Side-chain replacements in a minibinder against a Lokiarchaeota Trm112 family protein

The starting design was a 74-residue helical minibinder, laid across the surface of a Trm112 family protein from a Candidatus Lokiarchaeota archaeon. All structures and outcomes here came from computation, and real binding may differ.

Target sequence, possibly a single domain: MKLWLFDILACPICKHFPLKLFIFSYQTEEEIFRSYLSNYQKSDSVSLKSQDTIQIDYDNEHQILIKDNIVIEPKPLVDYMDALLSSIKELNHIEDRSPYETSKKCLNLAKESIYNDLKNLSQNLNLDGFQERLAELEFLNKLKVDAEIDSGLLLCESCKRWYPIIETIPRMLPDEYRDKESELQFLESKKNLLDEKFFTLDLKPFALK

Starting binder: MLEEFVKNLIEKYKDDERIVKGLEKLLEIVEELDIDPEVDLDVLIAMVAGEGLKTRKEYKKFKEGFREWWEEFQ

The binder's second helix and the following loop lay along the target's Ile169, Arg171, Pro174 and Tyr177. Its third helix set Val43 against the target's Pro12 and Met172, and Met47 against Ile169 and Leu173. The next loop and the fourth helix covered the target's Trp4, Ile8 and Ile72. Each mutant was made from the best design so far, the incumbent, and compared with it.

Carrying Glu32→Met + Leu33→Gly, the binder was predicted to be much weaker than the starting design. Glu32 had only grazed the target's Arg171, and Leu33 its Arg171, Leu173 and Tyr177, yet the mutant could not be placed reliably. Glycine may have destabilized the second helix, though the two replacements cannot be separated.

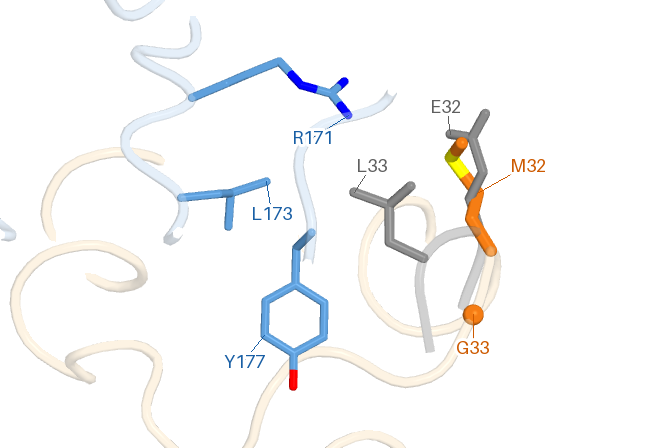
Leu33→Gly + Glu32→Met laid onto the earlier pose near Arg171, Leu173 and Tyr177, with old side chains gray, new ones orange and target residues blue. Only one of the repeated predictions is pictured each time, with dashes for its possible hydrogen bonds; only those that persist from model to model count as bonds in the text.

Judged against the incumbent, the Met47→Lys mutant's modelled hold was far looser. Methionine had rested on the target's Ile169 and Leu173, and with lysine no convincing complex emerged. The likely cost was putting a charge on a hydrophobic patch.

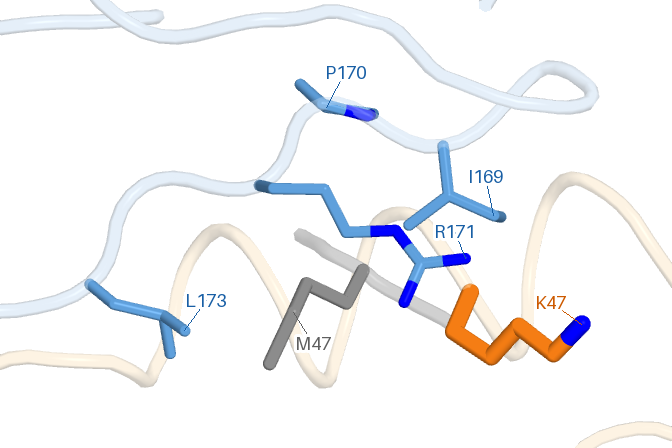
Met47→Lys beside the target's Ile169, Pro170, Arg171 and Leu173.

After Leu33→His, predicted binding moved upward, and this mutant became the incumbent. Where leucine had scarcely reached the target, histidine lay against Leu173 and Tyr177 and hydrogen-bonded to the Tyr177 backbone. A flat ring with polar nitrogens seems well suited to a spot offering both greasy side chains and exposed main chain.

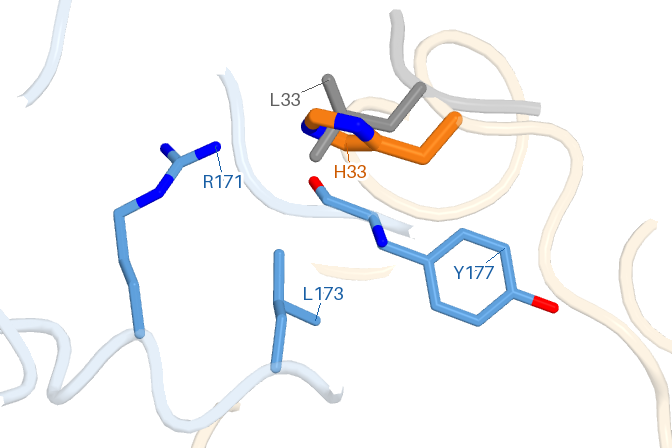
Leu33→His with the target's Arg171, Leu173 and Tyr177.

With Lys25→Phe + Ile29→Gln + Asp40→Tyr, the binder was expected to suffer a large loss in affinity. Lys25 had leaned on the target's Ile169, Ile29 had leaned on Arg171, and Asp40 had formed a salt bridge with Lys15. Tyrosine cannot supply that charge pair, but the mutant's position was too uncertain to show which change mattered.

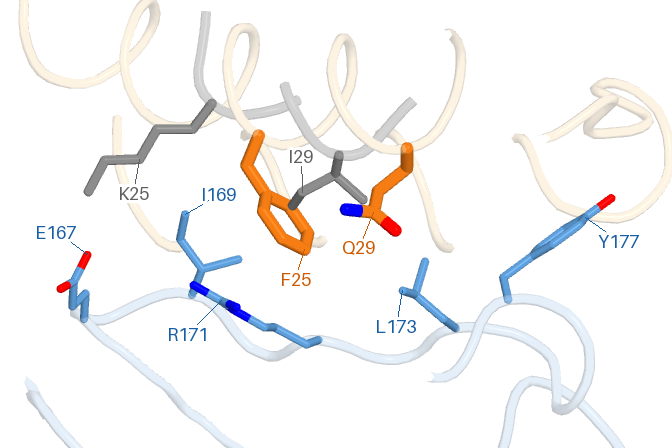
Lys25→Phe and Ile29→Gln near the target's Glu167, Ile169, Arg171, Leu173 and Tyr177.

Thr55→Met probably made a much weaker binder than the incumbent, with no dependable placement on the target. Threonine had only brushed the target's Trp4 and Val145, so the contacts do not explain this. Perhaps it helped shape the binder's loop leading into the fourth helix.

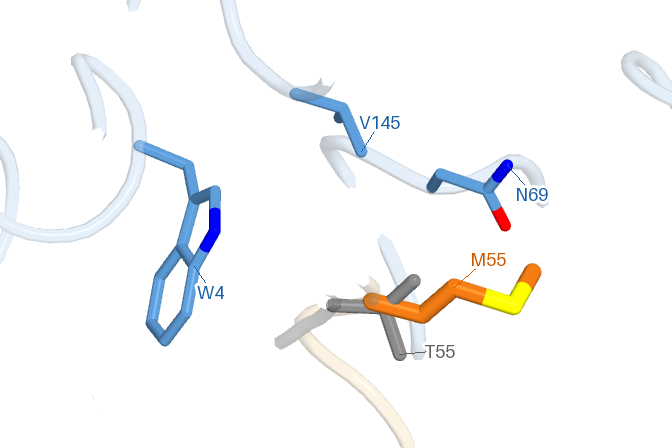
Thr55→Met near the target's Trp4, Asn69 and Val145.

The Glu51→His + Leu53→Ile + Tyr59→Leu mutant's computed grip was far looser than the incumbent's. Glu51 had hydrogen-bonded to the target's Thr168, Leu53 had skimmed Lys2 and Trp4, and Tyr59 had sat against Trp4 and Ile8. Losing the aromatic ring beside the tryptophan was one plausible cause, though no trustworthy complex was available to inspect.

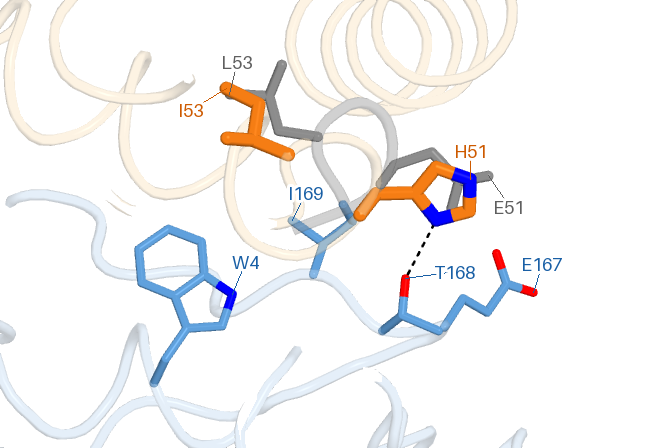
Glu51→His and Leu53→Ile with the target's Trp4, Glu167, Thr168 and Ile169.

Per the model, Gly50→Ala moved binding upward, and the alanine was carried forward. Glycine had made backbone hydrogen bonds to the target's Met1 and Thr168, whereas alanine rested on Pro170. Those bonds disappeared, as did the binder's contacts from Met47 to Leu173 and from Ala49 to Leu5. The new methyl contact, perhaps helped by alanine's preference for helices, apparently outweighed the losses.

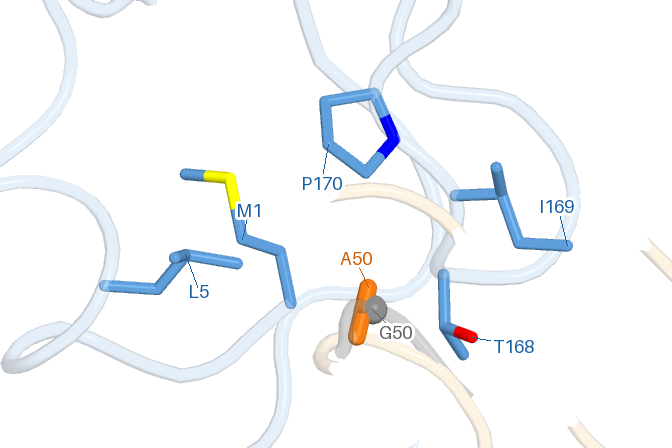
Gly50→Ala among the target's Met1, Leu5, Thr168, Ile169 and Pro170.

After Val43→Tyr + Lys54→Val, predicted affinity fell far below the incumbent's, and the binding mode became uncertain. Val43 had nestled against the target's Pro12 and Met172, where tyrosine may have been too large. Lys54 had bonded to the target's Trp4 through its backbone, which a branched valine might also have disturbed.

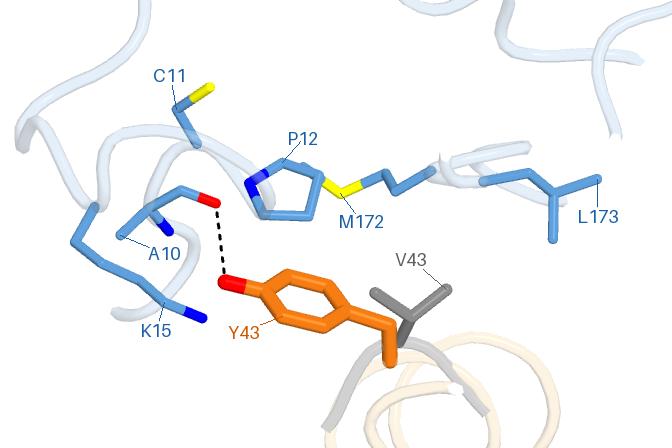
Val43→Tyr near the target's Ala10, Cys11, Pro12, Lys15, Met172 and Leu173.

Carrying Ile29→Glu + Glu51→Val + Tyr59→Ile, the binder was probably much weaker than the incumbent. Ile29 had touched the target's Arg171, Glu51 had engaged Thr168 and Ile169, and Tyr59 had covered Trp4 and Ile8. With changes in three helices and no reliable structure, the loss could not be pinned on any one.

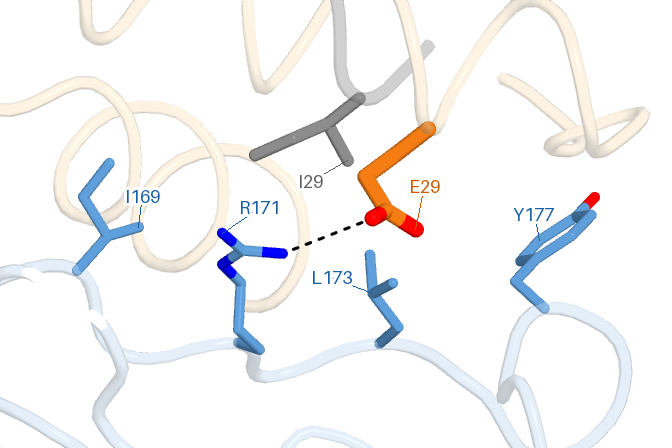
Ile29→Glu near the target's Ile169, Arg171, Leu173 and Tyr177.

Against the incumbent, the Asp36→Phe + Arg56→Trp + Tyr59→Trp mutant had a far looser predicted hold, and the model could not settle where it sat. Asp36 had made a backbone hydrogen bond to the target's Tyr177, while Arg56 and Tyr59 had both contacted Trp4, along with Ile72 and Ile8 respectively. Two added tryptophans may have overcrowded that surface.

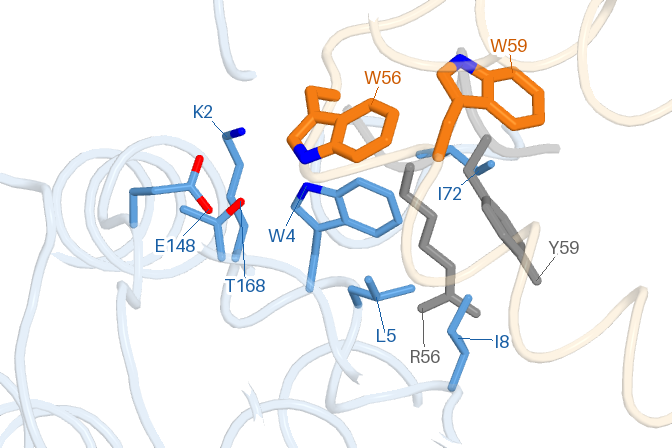
Arg56→Trp and Tyr59→Trp laid onto the earlier pose, near the target's Lys2, Trp4, Leu5, Ile8, Ile72, Glu148 and Thr168.

With Asp36→Val + Lys54→Leu + Thr55→Ile, computed binding moved sharply downward, leaving no credible arrangement. Asp36 and Lys54 had bonded through their backbones to the target's Tyr177 and Trp4, and Thr55 had made little contact. All three lay in loops, so the hydrophobic replacements may have upset the main-chain shape those bonds required.

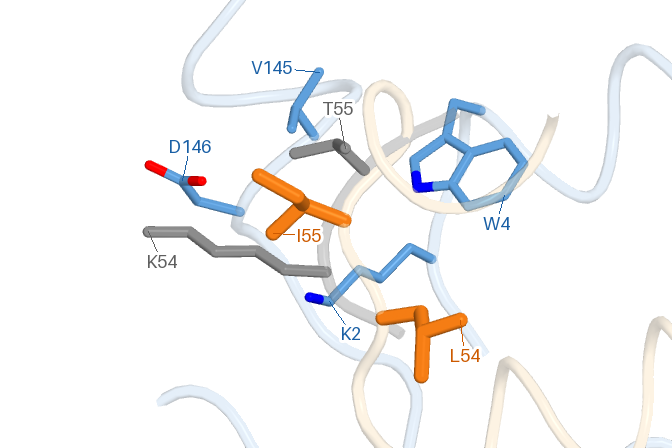
Lys54→Leu and Thr55→Ile beside the target's Lys2, Trp4, Val145 and Asp146.

After Ile35→Leu + Arg56→Lys, the binder was expected to gain affinity, and both replacements entered the incumbent. Leucine kept isoleucine's contact with the target's Tyr177 and also reached Leu173. Lysine, like arginine, lay across the target's Trp4 and Ile72, but added a hydrogen bond to the Ile70 backbone. Each preserved the chemistry while adjusting the shape, and either could have contributed.

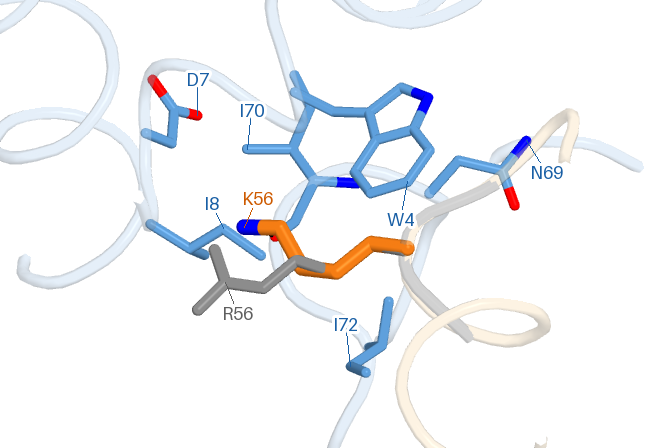
Arg56→Lys with the target's Trp4, Asp7, Ile8, Asn69, Ile70 and Ile72.

Ile29→Glu on its own probably gave a weaker binder than the incumbent. Isoleucine had by then been resting on the target's Ile169 and Arg171, and glutamate traded this for a salt bridge to Arg171. Meanwhile the binder's Glu32 lost its own bridge to that arginine, and His33 lost contact with Leu173. The new charge pair seems merely to have displaced an existing one, at the expense of packing.

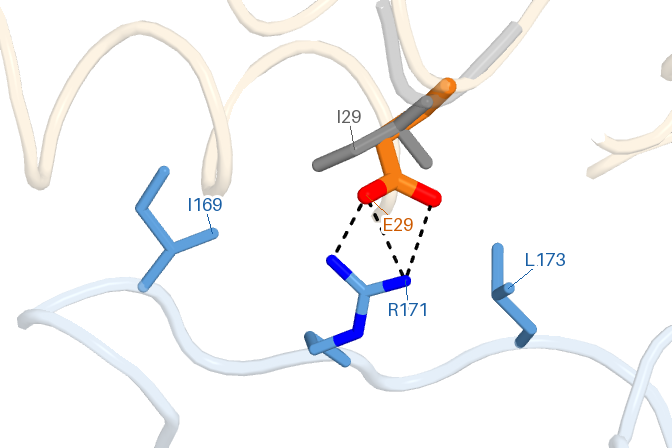
Ile29→Glu with the target's Ile169, Arg171 and Leu173.

The Asp34→Lys mutant's modelled hold was about as firm as that of the incumbent, which was retained. Both side chains made only glancing contact with the target's Tyr177, presumably why reversing the charge mattered so little.

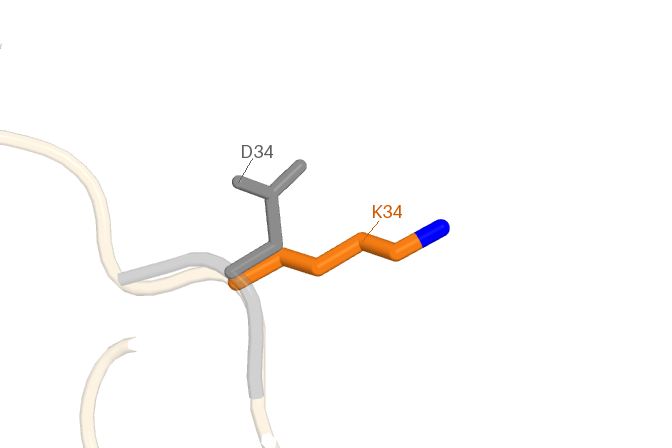
Asp34→Lys, with no target residue close enough to be drawn.

Per the model, Val43→Arg + Thr55→Ile + Lys56→Gly sent binding steeply downward, and no well-defined complex remained. Arginine brought bulk and charge to the site facing the target's Pro12 and Met172. Glycine removed the side chain that had reached its Trp4, Ile72 and Ile70, and Thr55 had already proved sensitive. Any of these might have sufficed.

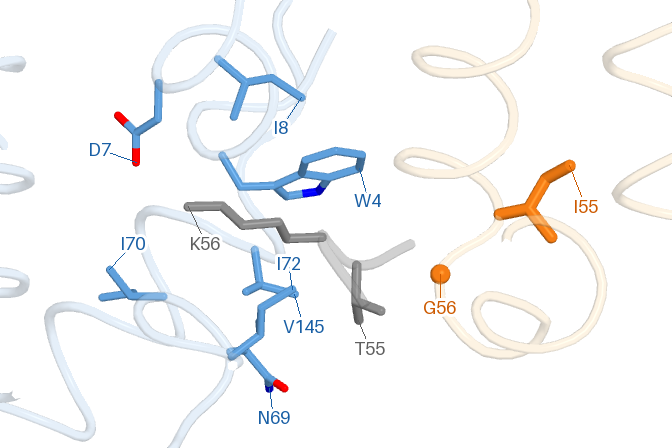
Lys56→Gly and Thr55→Ile laid onto the earlier pose, near the target's Trp4, Asp7, Ile8, Asn69, Ile70, Ile72 and Val145.

After Asp36→Gly + Glu51→Val + Leu53→Ile, the binder showed a predicted gain in affinity and became the incumbent. Gly36 kept the backbone bond to the target's Tyr177. Val51 gave up the hydrogen bond to Thr168 and lay against Ile169, while Ile53 settled onto Trp4, which leucine had hardly touched. The binder's Glu38 now packed against and hydrogen-bonded to Tyr177, though it also approached the target's like-charged Glu176, and Ala50 left Pro170.

Better hydrophobic fit and a more pliable loop could both have helped. Val51 and Ile53 had each appeared earlier in a poorly ranked mutant that also lacked Tyr59, which cast suspicion on the loss of that tyrosine without proving the case.

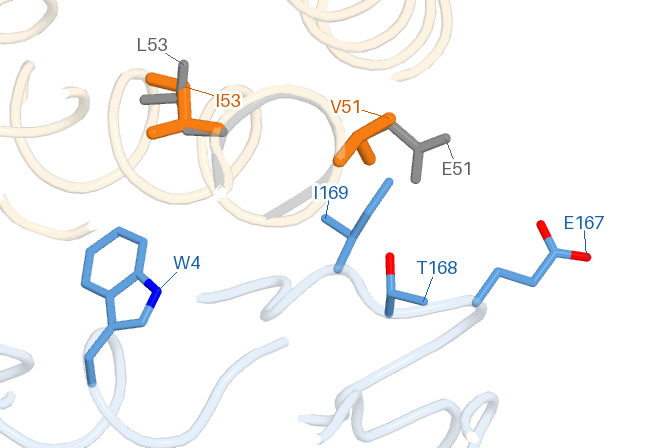
Glu51→Val and Leu53→Ile with the target's Trp4, Glu167, Thr168 and Ile169.

Carrying Leu35→Arg, the binder was predicted to be much weaker than the incumbent and could not be positioned with assurance. Leucine had lain against the target's Leu173 and Tyr177. Since isoleucine had also served there, the site appears to need a hydrophobic side chain and to accommodate a long, charged one poorly.

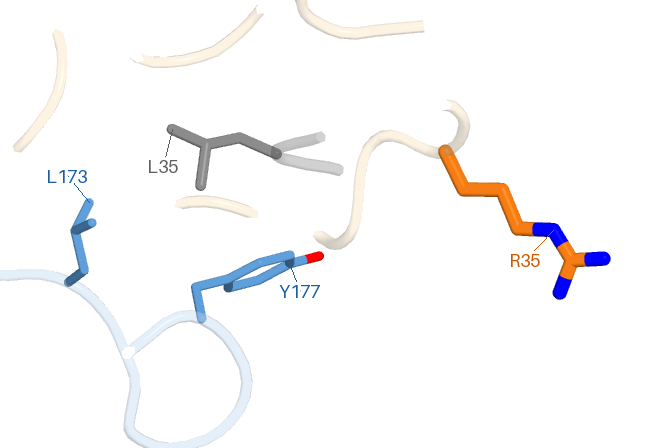
Leu35→Arg laid onto the earlier pose beside the target's Leu173 and Tyr177.

Judged against the incumbent, the Ile29→Trp mutant's computed hold was looser. Tryptophan kept the contact with the target's Arg171 but exchanged Ile169 for Leu173. The binder's Ala50 picked up Ile169, while His33 lost its hydrogen bond to the Tyr177 backbone. Like glutamate, the large ring seems to have unsettled neighbors that isoleucine left in place.

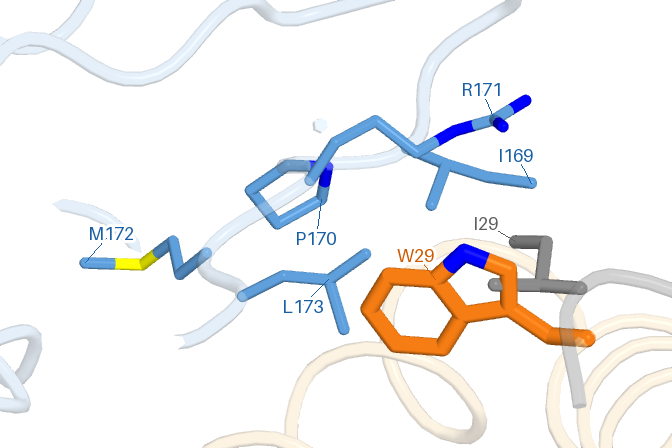
Ile29→Trp near the target's Ile169, Pro170, Arg171, Met172 and Leu173.

The best design overall therefore carried Leu33→His + Ile35→Leu + Asp36→Gly + Gly50→Ala + Glu51→Val + Leu53→Ile + Arg56→Lys. It was predicted to bind far better than the start, with a confidently modelled interface.

Final binder: MLEEFVKNLIEKYKDDERIVKGLEKLLEIVEEHDLGPEVDLDVLIAMVAAVGIKTKKEYKKFKEGFREWWEEFQ

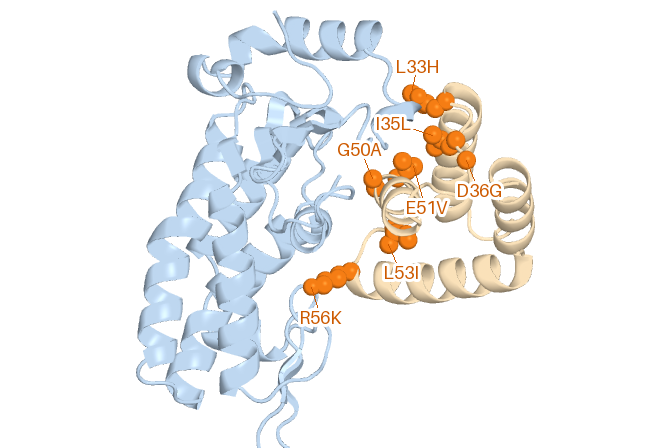
The whole final complex, with the target pale blue, the binder pale orange and side chains that differ from the start as orange spheres.

On this target, the predictions favored close, moderately sized hydrophobic packing along the stretch from Ile169 to Tyr177. On the binder, that meant isoleucine at 29, leucine at 35, valine at 39 and 43, methionine at 47 and valine at 51, with histidine at 33 to combine packing with a hydrogen bond to the target's backbone. Alanine was preferred to glycine at 50, and glycine suited the loop at 36. Around the target's Trp4, the favored design used Ile53, Lys56 and Tyr59, plus a backbone bond from Lys54. Salt bridges from the binder's Glu32, Asp40 and Lys60 to the target's Arg171, Lys15 and Glu73 completed the interface, though none was tested alone.

The predictions argued most clearly against positive charge at binder positions 35 and 47, glutamate or tryptophan at 29, and methionine in place of Thr55. Enlarging Val43 or replacing Lys54 or Tyr59 also looked unwise, on evidence from combined mutants only. Position 34 accepted either charge, while the predicted gains came from modest changes of shape at or beside existing contacts.